Changing an antibody Fv against a MafI family immunity protein

The target is a MafI family immunity protein from Sphingomonas.

Target sequence: MNDIAHRVRTLGLGFTDRIESWRLGFALEYIDFNELPLAFETLYTYIDEYSEKISSTEFRELNELSQLLNTPLNSVTRGGLTDLISDQD

Starting Fv, numbered sequentially along each chain: VH: EVQLVESGGGLVQPGGSLRLSCAASGFTSLSIWVHWVRQAPGKGLEWVASIHKSLGLISYADSVKGRFTISADTSKNTAYLQMNSLRAEDTAVYYCARVDVELFGGIESLSVYWGQGTLVTVSS VL: DIQMTQSPSSLSASVGDRVTITCRASQSVRNLLAWYQQKPGKAPKLLIYSASSLSSGVPSRFSGSRSGTDFTLTISSLQPEDFATYYCQQEMLGKYTFGQGTKVEIK

In silico complex, binder last:
């Protein structure tokens, strides 16, 4: 479980070029309150709402973490995240 | 109720060292998220360093990288700036600024709290 | 490094005036931009974050906007307490670069 929390933080850190650090910090703070599923849910919601693009590697990590944390992405969120995938540049 | 108090400023020779402290009280968030920002006399604001405990990120301005180290002690709710190899151009008032994010009516609200500053003078 | 260029460096205005301050980033910072107010001898105060979000307790006469790499702080009707220096700050990649500041003086 420490490994999953580290992966969630690492995912969040990767978005400092696309999402405000205060939003990322707010989402990841839930890990410190032993609320890892909520941290992940908050993070992917912000990625869907505020990031203009994600890599296919990032999308894969979101799906893997969703499965590991038993926090399934709803069809609207998954569709929105799929639309953001861009491996150009 | 919310307070940030900087301390540790003073007069130091070039090449010397100082350690600044930013002690916090009254905050609802337990996560330490602090920036050090300095202002030379009559000049503008210059970001120096940041620590984001929840994000696991520490960053420095290029002008201080390798000379300054930011750290935090969660048990004391205090952030620190260790300043080594000080130069005349490091003379400034040093502010700490702490980011606080709360849910207010179910909506995220950002606040940034500032101390009143501590003067660092680097002079021979 | 991302450079933030503010204009004008200073301006004189009267109470009631509409004041506009511009900040240009040397490359895209998306919406990762804040505006701060600073009065002499005081610590800065956050006005706007995320380019256009008003910080708690900040009067509604302040607003922020973005057009590409150009960001604007507007004060719709200048009040006596608004005479101060204003700074933009970008937040890209966990770095927090300030513009050089814009001093707003009473005319």
């Amino acid at each position: 479980m420490n490994d999953i929390a580290h992966r969630v933080r690492t995912l969040g850190l990767g978005f400092t070029d696309r999402i405000e650090s205060w939003r990322l910090g707010f989402a990841l703070e839930y890990i410190d309150f032993n609320e890892l599923p909520l941290a992940f849910e908050t993070l992917y919601t912000y990625i869907d709402e505020y990031s203009e693009k994600i890599s296919s590697t990032e999308f894969r990590e979101l799906n893997e973490l969703s499965q590991l944390l038993n926090t399934p992405l709803n069809s609207v969120t998954r569709g929105g995240l799929t639309d953001l995938i861009s491996d150009q540049d | 109720e919310v307070q940030l108090v900087e301390s540790g400023g003073g007069l130091v020779q070039p090449g010397g060292s100082l350690r600044l402290s930013c002690a916090a009280s009254g905050f609802t968030s337990l996560s330490i998220w602090v920036h050090w920002v300095r202002q030379a006399p009559g000049k503008g604001l210059e970001w120096v360093a940041s620590i984001h405990k929840s994000l696991g990120l520490i960053s420095y301005a290029d002008s201080v990288k390798g000379r300054f180290t930011i750290s935090a002690d969660t048990s004391k709710n205090t952030a620190y700036l260790q300043m080594n190899s000080l130069r005349a151009e490091d003379t400034a008032v040093y502010y700490c600024a702490r980011v606080d994010v709360e849910l207010f009516g179910g909506i995220e609200s950002l606040s940034v709290y500032w101390g009143q500053g501590t003067l660092v003078t680097v002079s021979s | 490094d991302i450079q933030m260029t503010q204009s004008p460096s200073s301006l004189s205005a009267s109470v009631g005036d509409r004041v506009t301050i511009t900040c240009r980033a040397s490359q895209s910072v998306r919406n990762l931009l804040a505006w701060y107010q600073q009065k002499p001898g005081k610590a800065p105060k956050l006005l706007i974050y995320s380019a256009s979000s008003l910080s708690s307790g900040v009067p509604s006469r302040f607003s922020g906007s973005r057009s590409g790499t150009d960001f604007t702080l507007t004060i719709s009707s200048l009040q006596p307490e608004d005479f101060a220096t204003y700074y933009c700050q970008q937040e890209m990649l966990g770095k927090y670069t300030f513009g050089q500041g814009t001093k707003v003086e009473i005319k």

All structures and binding effects here are computed, not measured.

Round 1 tries VH V99E + VL Y96F, and predicted affinity stays about the same. Before and after, VH 99 only grazes target W22 and VL 96 only grazes target S21, which may explain why a new charge and a lost hydroxyl matter so little. The starting design remains the parent sequence.

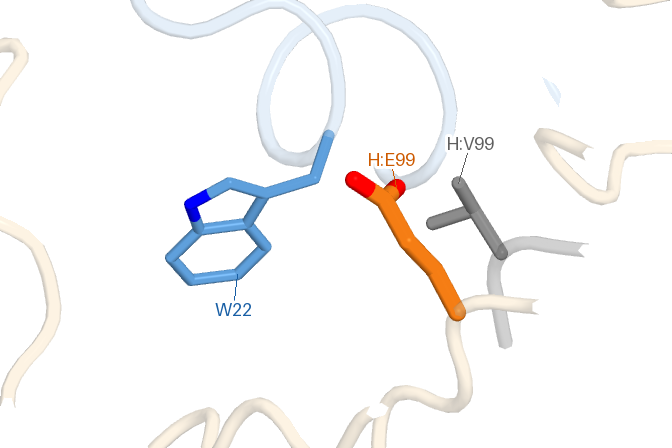
VH V99E near target W22, with the old side chain gray, the new one orange and the target blue. Throughout, dashed lines are the polar contacts of just the one model drawn; a bond that most other predictions lack is treated as absent in the text.

In round 2, VH E108Q + VL R30Q leaves predicted binding essentially unchanged and is not kept. The neutral VH Q108 still hydrogen-bonds to target Y46. VL Q30 loses the arginine's salt bridge to target E52, but VL R66 forms one instead, possibly compensating.

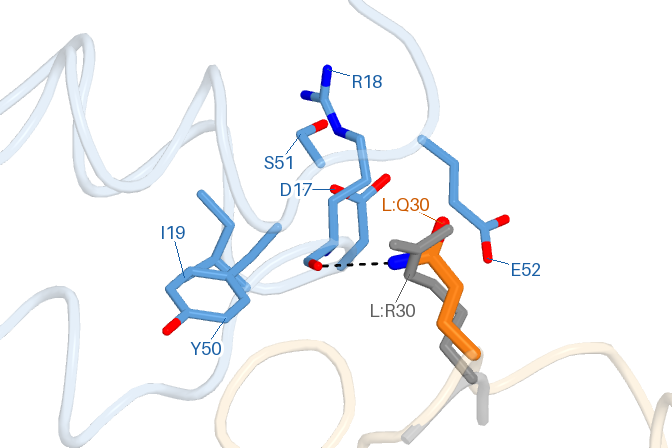
VL R30Q with target R18, E52 and their neighbors.

Round 3, VL Y49R + VL Y96F, is predicted to diminish binding sharply and is dropped. The complex can no longer be modelled reliably, so there are no new contacts to read. Since VL Y96F was tolerated in round 1, suspicion falls on replacing VL Y49, a framework aromatic that rests against target W22, with a flexible, charged arginine.

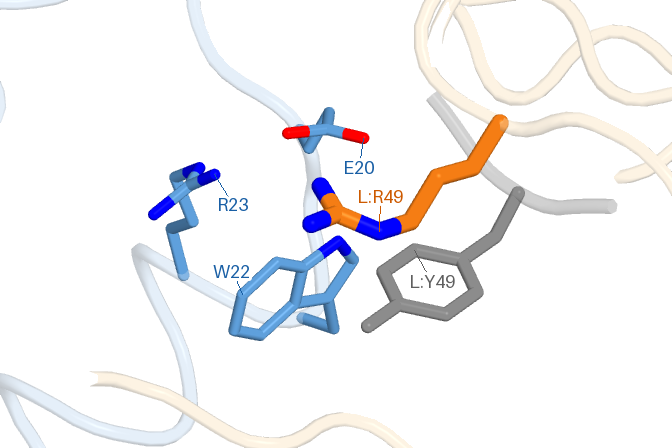
VL Y49R with target E20, W22 and R23.

With VH H52Y + VL L32A in round 4, predicted affinity increases. The histidine in CDR-H2 hardly reached target S21, whereas the longer tyrosine lies against both S21 and G25, where the lack of a side chain leaves room for a ring. VL A32 gives up target I19 but still meets E20. Either change could be responsible, and both enter the parent sequence.

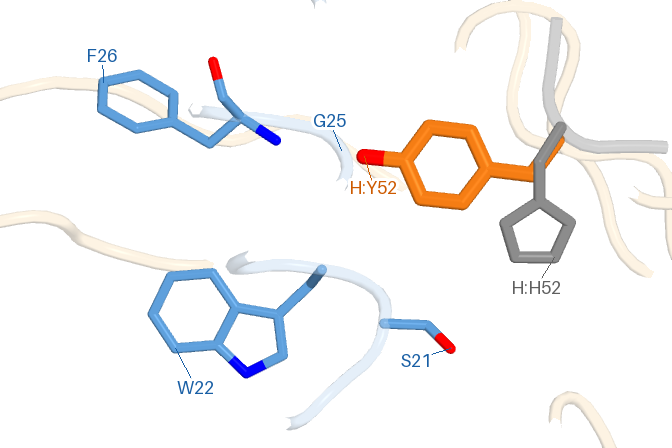
VH H52Y with target S21, W22, G25 and F26.

Round 5 makes VH L110P + VL A32G, which is predicted to boost binding. Proline keeps the leucine's contact with target W22 and may stiffen CDR-H3. VL G32 withdraws almost entirely from target E20, while VL M92 spreads onto target R18, I19 and E20, perhaps using the vacated space. Both changes carry forward.

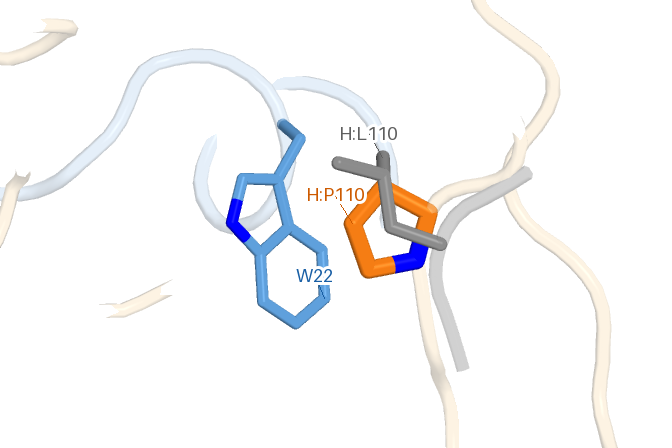
VH L110P beside target W22.

Predicted affinity decreases in round 6 with VH W33E + VL M92R. VH E33 scarcely reaches target S21 and W22, which the tryptophan covered. VL R92 gains a salt bridge to target E20 and a hydrogen bond to the R18 backbone, but loses the methionine's contact with D17. The new polar bonds apparently do not repay the lost packing, and the pair is discarded.

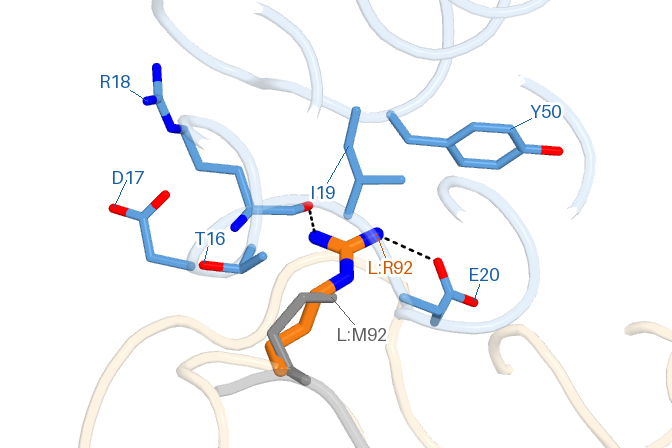
VL M92R along the target loop from T16 to E20.

VL G32A + VL E91T, in round 7, makes little difference to predicted binding. Threonine removes a negative charge close to target E20, and alanine regains contact with that residue while VL M92 loses it. These effects may cancel, and the parent sequence stands.

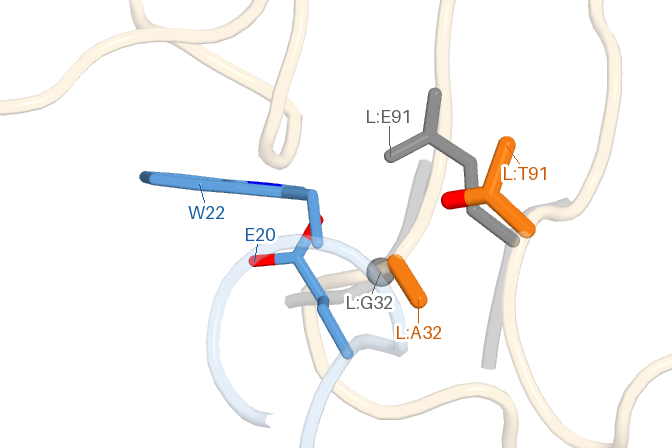
VL E91T and VL G32A with target E20 and W22.

Round 8 tests VH I32L + VH S54I, with predicted affinity holding level. VH 32 makes no lasting contact in either form. VH I54 settles against target L28 and E29 and makes a backbone hydrogen bond to R9, but VH S31 and Y52 lose their hydrogen bonds to target E29. It looks like an even trade, and neither change stays.

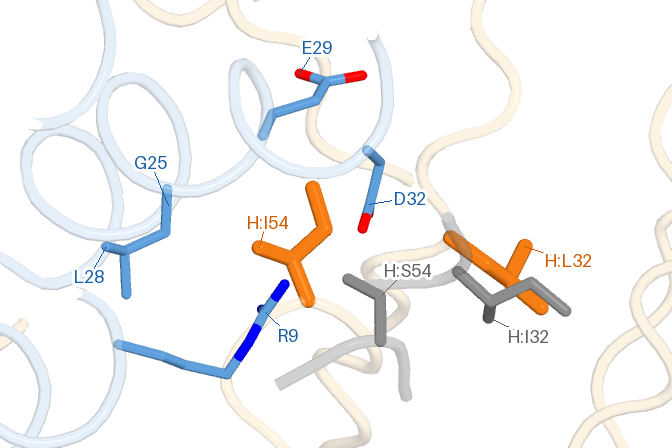
VH S54I and VH I32L with target R9, L28, E29 and D32.

In round 9, VH W33E + VL G94L is predicted to boost binding. This time VH E33 hydrogen-bonds to target S21 and the W22 backbone. VL L94 puts a nonpolar side chain against target T16, where glycine offered nothing. The contrast with round 6 suggests that the glutamate's value depends on the accompanying change. Both join the parent sequence.

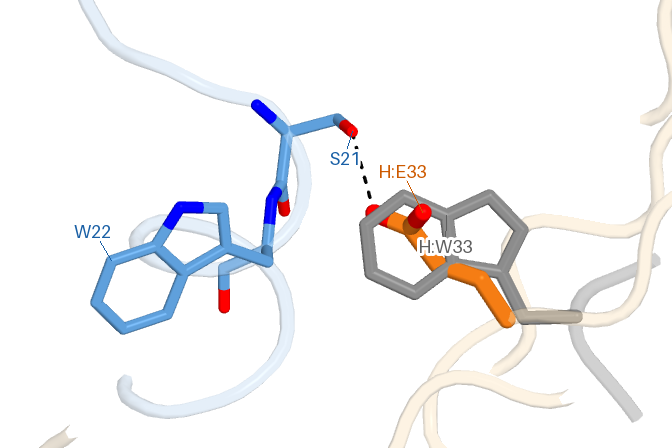
VH W33E with target S21 and W22.

Predicted affinity decreases steeply in round 10, with VL G32T + VL L94Y. Threonine presses on target E20, and the tyrosine reaches beyond T16 to E20, S21 and L24, hydrogen-bonding to the I19 backbone. Meanwhile VH E33 loses its bond to the target W22 backbone. Despite the added contacts, two larger side chains may crowd this loop, and they are set aside.

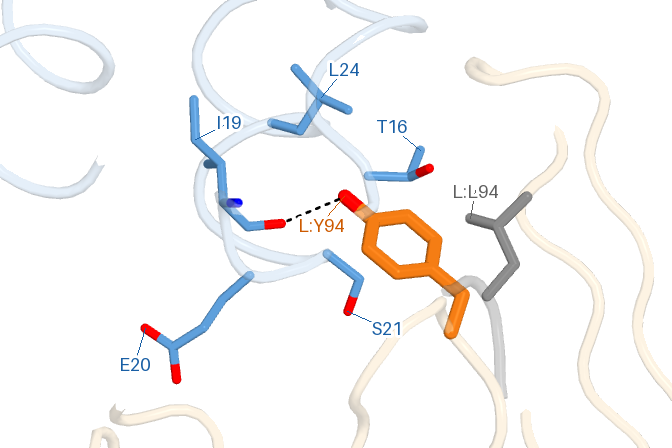
VL L94Y with target T16, I19, E20, S21 and L24.

Round 11 brings VH L30V + VL R30S, and predicted binding hardly moves. VH 30 only brushes target E29 either way. Serine gives up the VL R30 salt bridge to target E52 and most of its contact with R18, so as in round 2 the arginine seems dispensable. The parent sequence is unchanged.

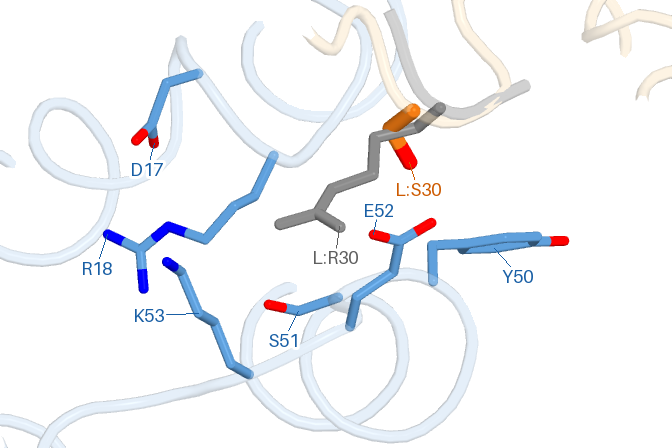
VL R30S with target R18, Y50 and E52.

VH L103P + VL L94Q is predicted to diminish binding in round 12 and is not retained. Proline exchanges the leucine's packing against target F26 for a backbone hydrogen bond to Y30. Glutamine still meets target T16, but with a polar side chain. Losing nonpolar contact at either site could explain the decline.

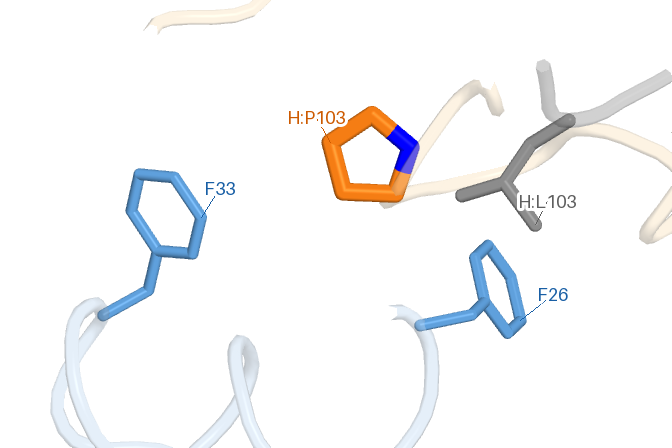
VH L103P with target F26 and F33, the old binder overlaid on the new pose.

For round 13, VH S54L + VL M92I, predicted affinity is about equal to that of the parent sequence, which stays. VL I92 covers target D17 through E20 just as methionine did. VH L54 keeps only target E29, losing G25, L28 and the backbone bond to R9, but new hydrogen bonds from VH S31 and Y52 to that glutamate may offset this.

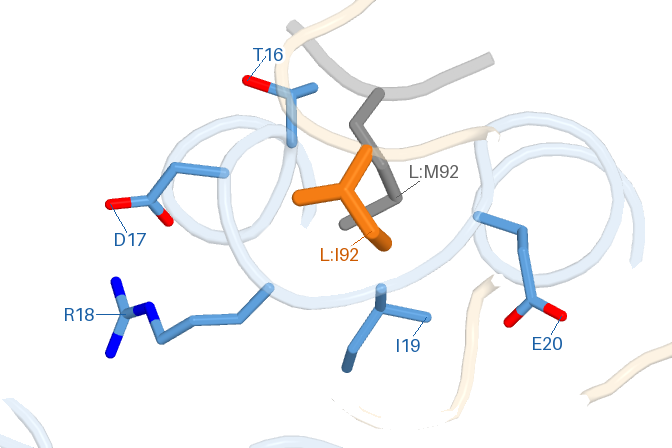
VL M92I along target D17, R18, I19 and E20.

Round 14 combines VH S54R + VH P110A, and predicted affinity decreases. Arginine forms salt bridges to target E29 and D32 while losing R9, G25 and L28. Leucine lost those too without a net cost, so the arginine's charge or the missing proline may matter more. VH A110 still touches target W22, but would make a more flexible loop. Neither change is kept.

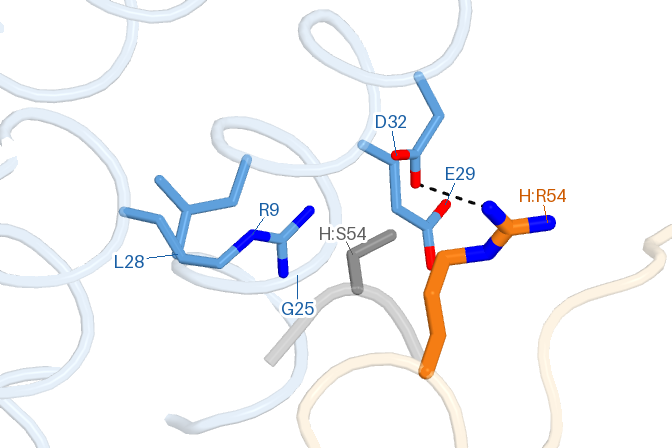
VH S54R with target R9, E29 and D32.

In round 15, VH S54E + VH L103V is predicted to diminish binding and is left behind. Glutamate makes a salt bridge with target R9, but sits close to the like-charged D32 and loses the packing on G25, L28 and E29. Valine still reaches target F26, though with a shorter side chain. Charge repulsion and a poorer fit are both plausible causes.

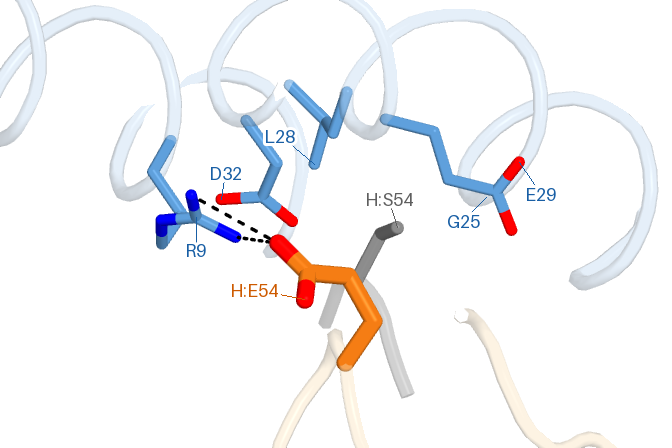
VH S54E with target R9, E29 and D32.

Round 16, VH E33S + VL L93S, has no clear effect on predicted affinity and is not adopted. VL S93 loses contact with target D17 but keeps the backbone-to-backbone hydrogen bond to T16, which needs no particular side chain. VH S33 makes no lasting contact, while VH L30 gains target F26, E29 and F33. The glutamate's hydrogen bonds therefore appear replaceable.

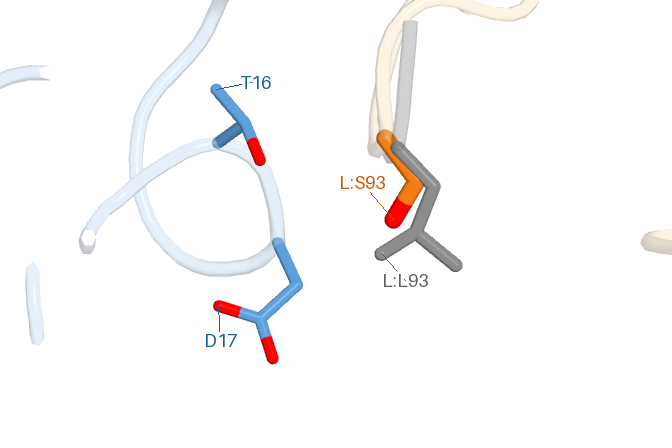
VL L93S with target T16 and D17.

The best design is the one from round 9, with a large increase in predicted affinity over the start and a confidently modelled interface. It carries VH W33E + VH H52Y + VH L110P + VL L32G + VL G94L.

Final Fv: VH: EVQLVESGGGLVQPGGSLRLSCAASGFTSLSIEVHWVRQAPGKGLEWVASIYKSLGLISYADSVKGRFTISADTSKNTAYLQMNSLRAEDTAVYYCARVDVELFGGIESPSVYWGQGTLVTVSS VL: DIQMTQSPSSLSASVGDRVTITCRASQSVRNGLAWYQQKPGKAPKLLIYSASSLSSGVPSRFSGSRSGTDFTLTISSLQPEDFATYYCQQEMLLKYTFGQGTKVEIK

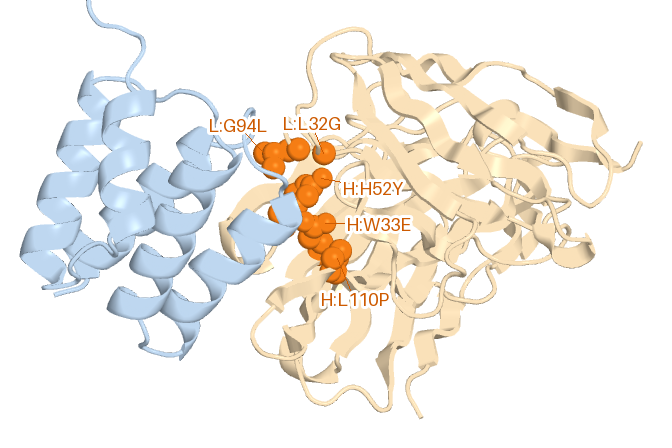
The final complex, with the target pale blue, the Fv pale orange and side chains that differ from the start as orange spheres.

For this target, the predictions favor close packing around its W22 and F26, supplied by VH V101, L103 and P110 and the aromatic VL Y49. VH 108 adds a hydrogen bond to target Y46 as either glutamate or glutamine. In CDR-H2, they favor tyrosine at VH 52 against target S21, and retain leucines at VH 55 and 57 on the nonpolar patch of target L13, L24 and L28. VH 54 appears best left uncharged, since it lies between target R9 and the acidic E29 and D32.

Along the target's T16 to E20 loop, the predictions favor glycine or alanine at VL 32, methionine or isoleucine at VL 92, a backbone hydrogen bond from VL 93 and leucine at VL 94. VH 33 and VL 30 look more forgiving.

Changes came in pairs, so individual effects remain inferences. Still, the predictions argue against replacing VL Y49 with arginine, shortening VH L103, or enlarging VL 32 and 94 together. They also give little reason to chase salt bridges, since those introduced at VH 54 and VL 92 all came with lower predicted affinity.